User: The target is the DNA mimic protein DMP19 C-terminal domain-containing protein from Gimesia.

Target sequence: MKYDEYWDTLVNRVYQQNEILTGVEETFYRFACIYGENMVDGIQSYFERRIQEYPKDLAALQEHGFSKIAETLQEAKTILFGQVEITSELVDQIFDEMYEDESLSDRIDQELSSTYDALIFELEVLYDFNIKLGVENELFTE

Starting binder: MTKAEEIEKLADKLVENRIKFFGSRNPKYKELSDEAVEEIKKILRESLDEISKEDKVNLSRNKFVKKIFDEVLKE

Modelled complex:
């Protein structure tokens, strides 16, 4: 099965069939979502939409040697929310404030710009790792 | 089907195709996701008064939908 077909099927298994992924497939799906959310919709969207996965994302990144991505996400978290425990309520509060205050949003975008630039380069490495992980474990063919 | 149920079904289409686009980069997934966004926006612009406060709260638990609500309500 080629990558695009596998990925389409895997997302259906999670969203349509409510399958709980384990092992290599869980790792693969997690890294694809980390990559895609940040690369397609940006680091702010990652925190707005993926906050419930953030602790597990950090743990998986650190376990597989992507500590620089994990550190970059933690830096972005501090810029957005401060050095407090992140909760869904805090995320909603901060993003509601940014929607209502353009100058706050612009300042946060400026503070995040170098963090995001650093993240992009590391995310391409994560993508290449994830494709290799899938092929080596016979999840799909190129 | 109620307007809230229509939005919920479109939200599933939105999220599933957005996530497919995250991993595949096949433009068809982005197109399907964007179509669902525009359909949700249309319902909100035309039928907002047909959606209860309770349904608006429940729908906004989906962060993709919450963002669409915020954008339309700002117009």
């Amino acid at each position: 099965m080629k990558y695009d077909e596998y990925w389409d099927t895997l997302v259906n298994r999670v969203y349509q069939q409510n399958e709980i992924l384990t092992g290599v497939e869980e790792t693969f799906y997690r890294f694809a979502c980390i990559y895609g959310e940040n690369m397609v919709d940006g680091i702010q969207s990652y925190f707005e939409r993926r906050i419930q996965e953030y602790p597990k994302d950090l743990a998986a990144l650190q376990e597989h040697g992507f500590s620089k991505i994990a550190e970059t996400l933690q830096e972005a978290k501090t810029i957005l929310f401060g050095q407090v425990e992140i909760t869904s309520e805090l995320v909603d509060q901060i993003f509601d404030e940014m929607y209502e205050d353009e100058s706050l949003s612009d300042r946060i975008d400026q503070e995040l710009s170098s963090t995001y630039d650093a993240l992009i380069f590391e995310l391409e490495v994560l993508y290449d790792f994830n494709i290799k992980l899938g092929v080596e474990n016979e999840l799909f063919t190129e | 089907m109620t307007k809230a149920e229509e939005i919920e079904k479109l939200a599933d289409k939105l999220v599933e195709n957005r996530i497919k686009f995250f991993g595949s980069r096949n433009p068809k997934y982005k197109e399907l996701s964007d179509e669902a966004v525009e359909e949700i926006k249309k319902i909100l612009r035309e039928s907002l008064d047909e959606i209860s406060k309770e349904d608006k709260v429940n729908l906004s638990r989906n962060k993709f939908v919450k963002k669409i609500f915020d954008e339309v309500l700002k117009e």

Advisor: All structures and binding outcomes here are computed predictions, with nothing measured.

User: The first trial is S24N. Is predicted binding better, worse or tied?

Advisor: Better. In a binder loop, Ser24 hydrogen-bonds to target Asp4. The longer Asn24 rests against Asp4 and hydrogen-bonds to target Asp8, so its reach may help, although binder Lys20 loses its salt bridge to Asp8. This variant becomes the incumbent.

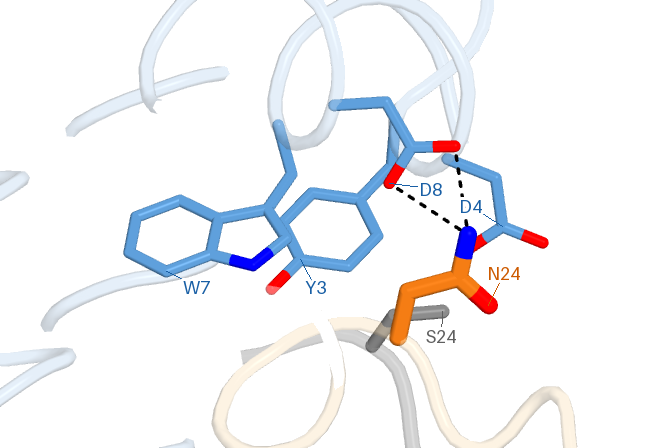
S24N beside target Asp4 and Asp8, with the old side chain gray, the new one orange and target residues blue. Each close-up shows one of several predicted models, with close polar atoms joined by dashes; the text counts only contacts that most of the models share.

User: Before I order V15T with K20L, does the pair hurt binding?

Advisor: Yes, predicted binding suffers, so neither is kept. On the binder's first helix, position 15 still touches target Tyr15, and position 20 still meets target Trp7, Asp8 and Val11. These unchanged contacts don't explain the decline.

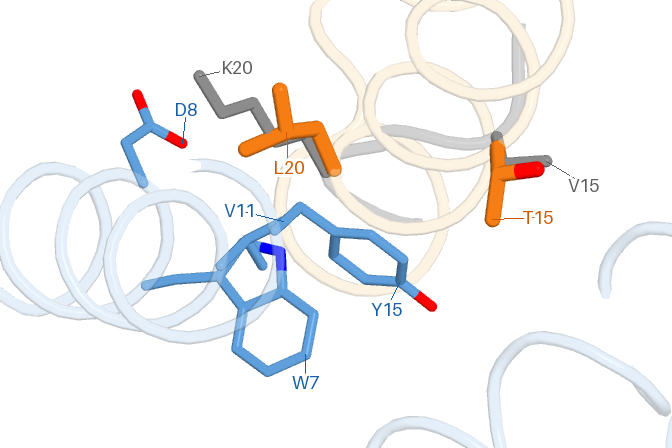
V15T and K20L with target Trp7, Asp8, Val11 and Tyr15.

User: K66Q with K67A would impair recognition of the target. True?

Advisor: True, in the prediction. On the binder's fourth helix, Lys66 forms a salt bridge with target Asp96, and Lys67 with target Glu48. Neither replacement holds a steady contact, suggesting that this acidic surface favors positive charge. Both lysines stay.

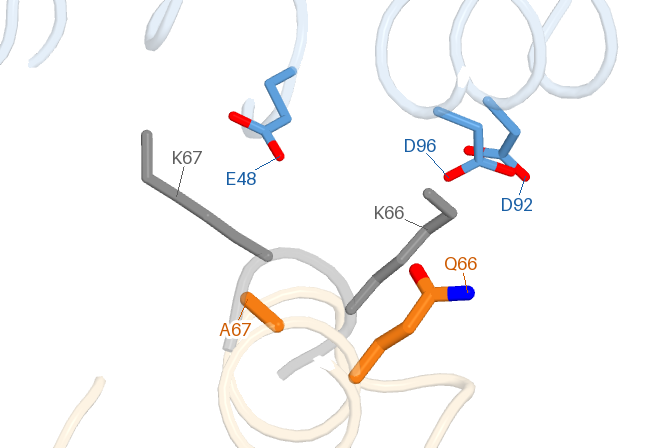
K66Q and K67A with target Glu48, Asp92 and Asp96.

User: Is binding better after Y29S with K63H, or not?

Advisor: No, it is predicted to be worse, and the incumbent stands. Binder Tyr29, on the second helix, lies against target Asp8 and hydrogen-bonds to it, whereas serine hardly reaches it. Binder Lys63 bridges to target Asp92, while histidine turns to target Glu48. Either loss could be responsible.

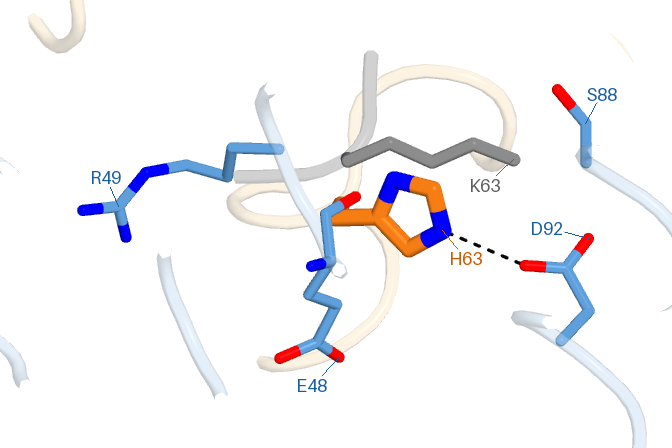
K63H with target Glu48, Arg49, Ser88 and Asp92.

User: How would you tag I19L: better, worse or tie?

Advisor: A predicted tie, so Ile19 stays. Leucine keeps the binder's backbone hydrogen bond to target Trp7 and still nestles against target Val11 and Tyr15, but loses packing against the target's Trp7 and Tyr29. This hydrophobic patch seems to tolerate either shape.

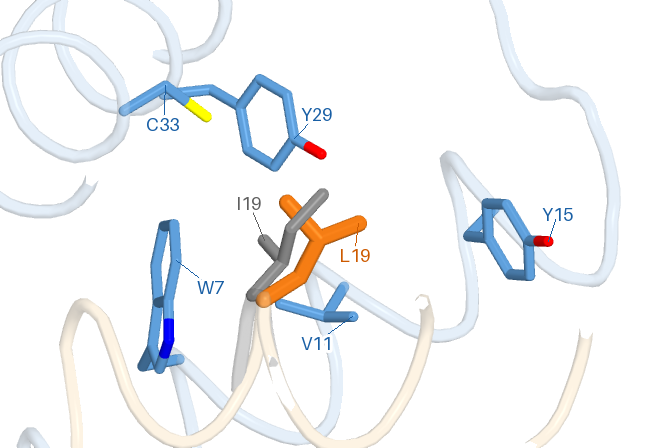
I19L among target Trp7, Val11, Tyr15 and Tyr29.

User: Would ordering R18H cost me any binding?

Advisor: Yes, according to the prediction. Arg18, on the binder's first helix, forms a salt bridge with target Asp41. Histidine, shorter and mostly uncharged, only grazes that area. The bridge apparently outweighs the drawback of sitting near positive target Arg49, and arginine stays.

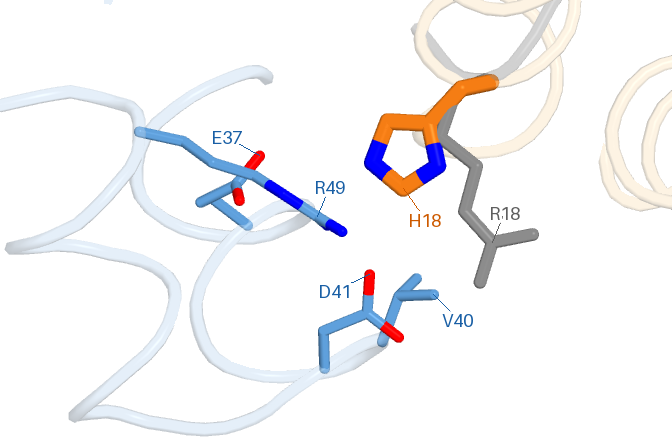
R18H with target Glu37, Val40, Asp41 and Arg49.

User: Suppose I say F22N with E75W impairs recognition. Is that true?

Advisor: True, predicted recognition falls sharply, and both are dropped. Binder Phe22 covers target Gly36, Glu37 and Val40. Asparagine hydrogen-bonds to Glu37 but gives up Val40. Binder position 75 has no stable contact either way, so losing the ring is the likelier cause, though this trial doesn't isolate it.

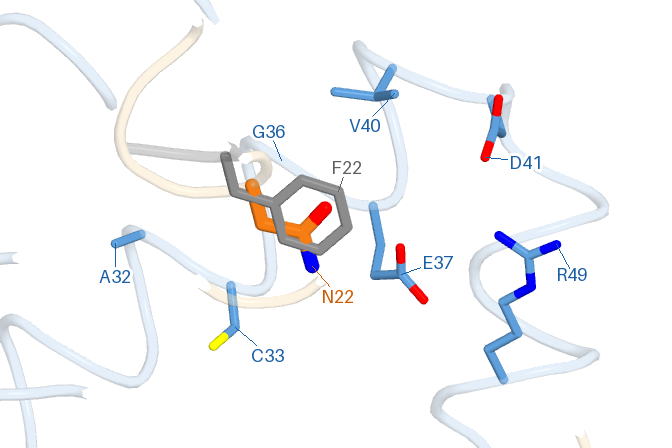
F22N with target Gly36, Glu37 and Val40.

User: Does V15Y with K20I improve binding?

Advisor: No, the prediction is far worse, and the incumbent stays. Binder Val15 sits against target Tyr15, and Lys20 along target Asp8 and Val11. The variant has no reliable bound arrangement, so there are no new contacts to compare. Crowding by tyrosine or losing lysine near an acid are only possibilities.

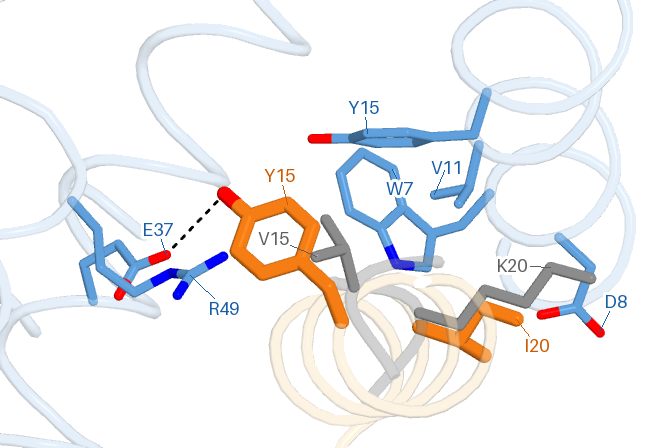
V15Y and K20I with target Trp7, Asp8, Val11 and Tyr15.

User: Which tag fits R18M: better, worse or tie?

Advisor: Much worse in the prediction, and it is discarded. Methionine is long and flexible but cannot replace binder Arg18's salt bridge to target Asp41, and the binder is no longer placed with confidence. As with histidine, this points to a need for charge.

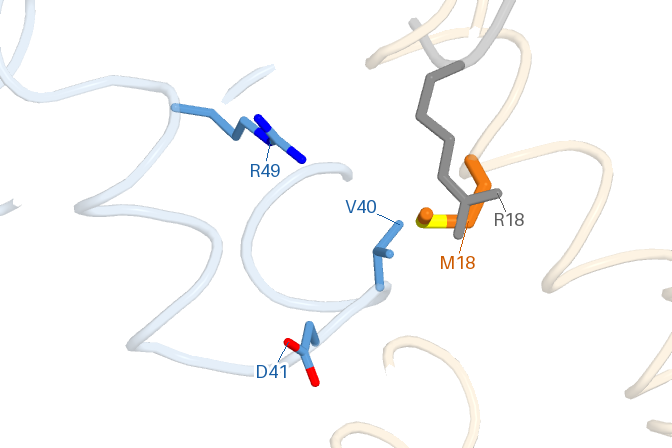
R18M with target Val40, Asp41 and Arg49.

User: Before Y29A goes on my order sheet, does it hurt binding?

Advisor: Yes, predicted binding suffers badly, so binder Tyr29 stays. Alanine loses both the packing and the hydrogen bond with target Asp8, and binder Lys67 also slips off target Glu48. The tyrosine may steady the whole arrangement, though it is unclear why the earlier serine-containing pair suffers less.

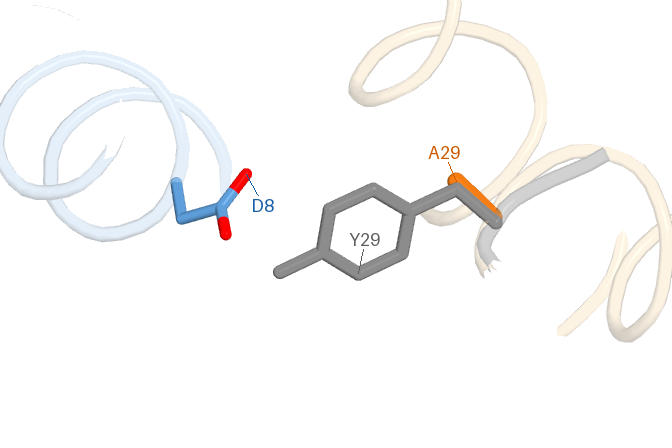
Y29A beside target Asp8.

User: True or false: R18L with G23A would impair recognition?

Advisor: True, the predicted damage is large, and neither is kept. Binder Arg18 pairs with target Asp41, and Gly23's backbone hydrogen-bonds to target Tyr3, but the variant has no trustworthy placement. Losing arginine could suffice, given the earlier trials, so alanine's effect is unknown.

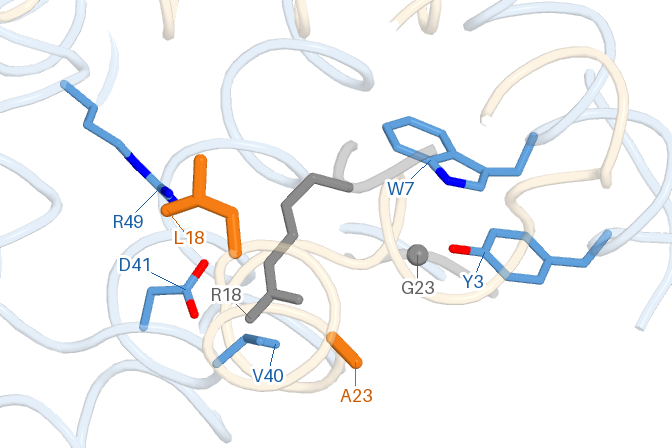
R18L and G23A laid onto the incumbent's pose, with target Tyr3, Trp7, Val40, Asp41 and Arg49.

User: Is binding better after E16L with D70Y?

Advisor: Yes, it is predicted to be better, and this becomes the incumbent. On the binder's first helix, Leu16 trades glutamate's hydrogen bond with target Gln16 for packing against Gln16 and Tyr15. On the fourth, Asp70 sits near the like charges of target Glu48 and Asp96, whereas Tyr70 hydrogen-bonds to Asp96 and leans on target Tyr99 and Glu100. Less repulsion and more packing plausibly help, but neither substitution can be credited alone.

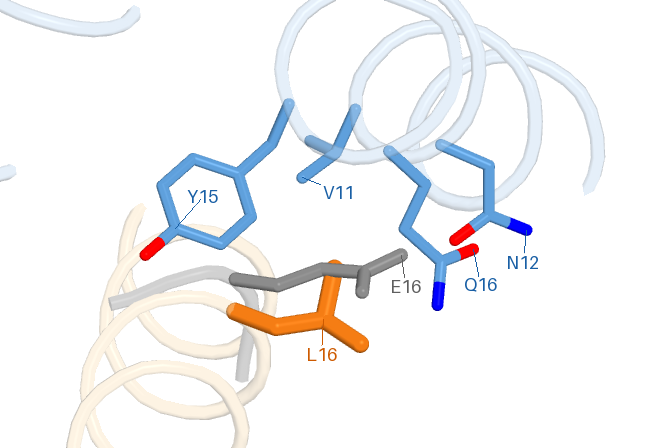
E16L with target Val11, Asn12, Tyr15 and Gln16.

User: Is F22I better, worse or a tie?

Advisor: Worse, as predicted, so binder Phe22 stays. Isoleucine keeps its contacts with target Gly36, Glu37 and Val40 and adds Cys33, but binder Asp12 and Leu16 lose hold of target Tyr15. Perhaps a flat ring seats the helix better than a branched side chain.

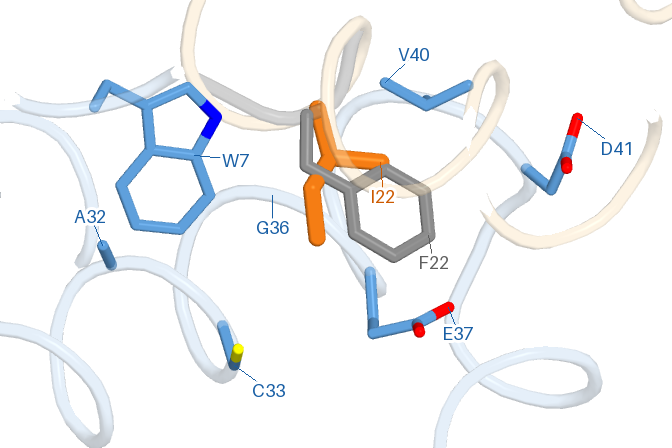
F22I with target Cys33, Gly36, Glu37 and Val40.

User: If I order F21L with N24F, does binding suffer?

Advisor: No, the pair is predicted to be essentially neutral and isn't adopted. Binder Leu21 touches target Val40 just as phenylalanine does. Binder Phe24 gives up the hydrogen bond to target Asp8 and lies against target Tyr3 and Asp4, while binder Lys20 regains its Asp8 salt bridge. These changes may offset one another.

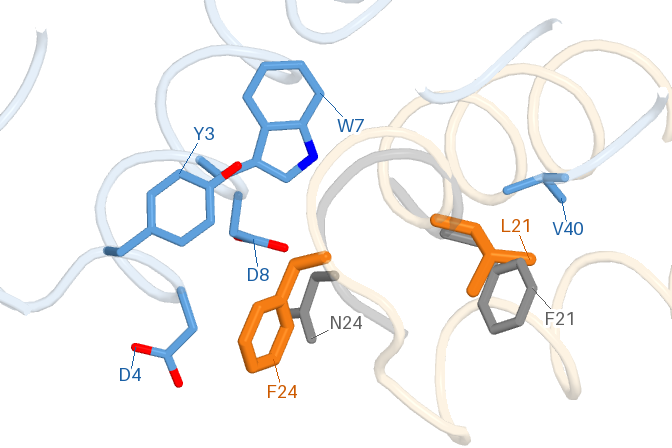
F21L and N24F with target Tyr3, Asp4, Asp8 and Val40.

User: K66R with K67M would impair recognition. Is that so?

Advisor: It is, in the prediction, and the lysines remain. Binder Arg66 preserves the salt bridge to target Asp96 and adds contact with Asp92, while Met67 touches target Tyr99 as Lys67 now does. Binder Tyr70 loses target Glu100. That loss or the reduced positive charge may matter, but the contacts offer no clear explanation.

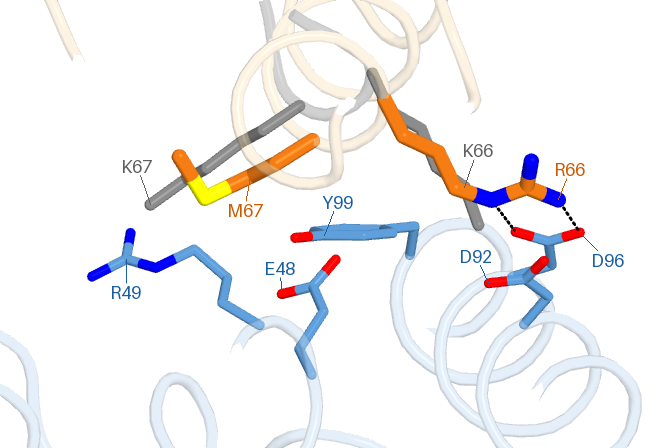
K66R and K67M with target Asp92, Asp96 and Tyr99.

User: Is binding better after F22I with F64D, or not?

Advisor: No, predicted binding is worse, and the incumbent holds. Binder Ile22 again adds target Cys33, while binder Asn24 loses its contacts. On the fourth helix, Asp64 replaces phenylalanine's packing against target Arg49 with a salt bridge. F22I is unfavorable alone, so all that follows is that this bridge doesn't rescue it.

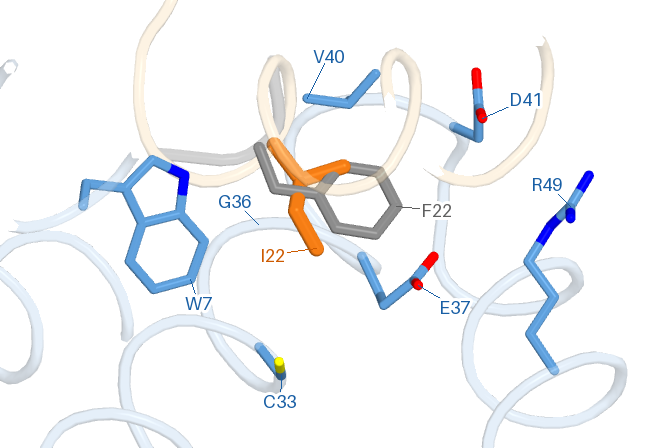
F22I with target Cys33, Gly36, Glu37 and Val40.

User: Which design is best overall, and what does this target want?

Advisor: The best carries S24N, E16L and D70Y. Its predicted binding is far better than the starting binder's, with a confidently modelled interface.

Final binder: MTKAEEIEKLADKLVLNRIKFFGNRNPKYKELSDEAVEEIKKILRESLDEISKEDKVNLSRNKFVKKIFYEVLKE

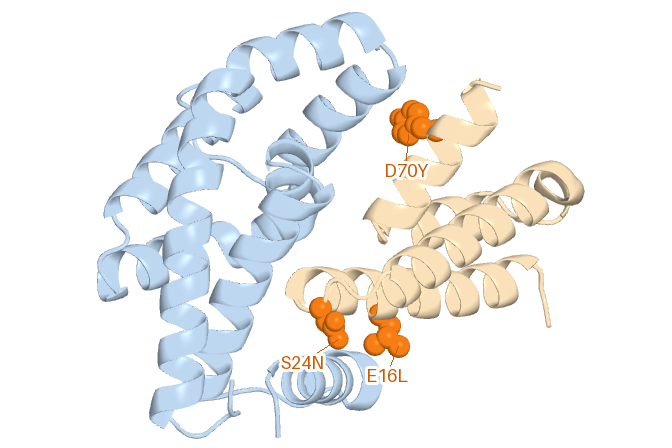
The final complex, with the target pale blue, the binder pale orange and side chains that differ from the start as orange spheres.

On the binder's first helix, the predictions favor Arg18 facing target Asp41 and an aromatic ring at 22 over target Gly36, Glu37 and Val40. Hydrophobic residues at 15, 16 and 19 cover the target's Val11 and Tyr15 patch, with Lys20 alongside. Leucine appears tolerated at 19 and, in the pair tried, at 21. Around target Asp4 and Asp8, the predictions favor binder Tyr29 and prefer asparagine to serine at 24, where phenylalanine may also serve.

On the fourth helix, they favor lysines at 63, 66 and 67 near the target's acidic Glu48, Asp92 and Asp96, with Tyr70 against target Tyr99 and Glu100, though this evidence comes from paired substitutions.

They argue against removing the charge at binder position 18, the ring at 22 or the tyrosine at 29, and more tentatively against changing 15 and 20 together or placing an acid at 70.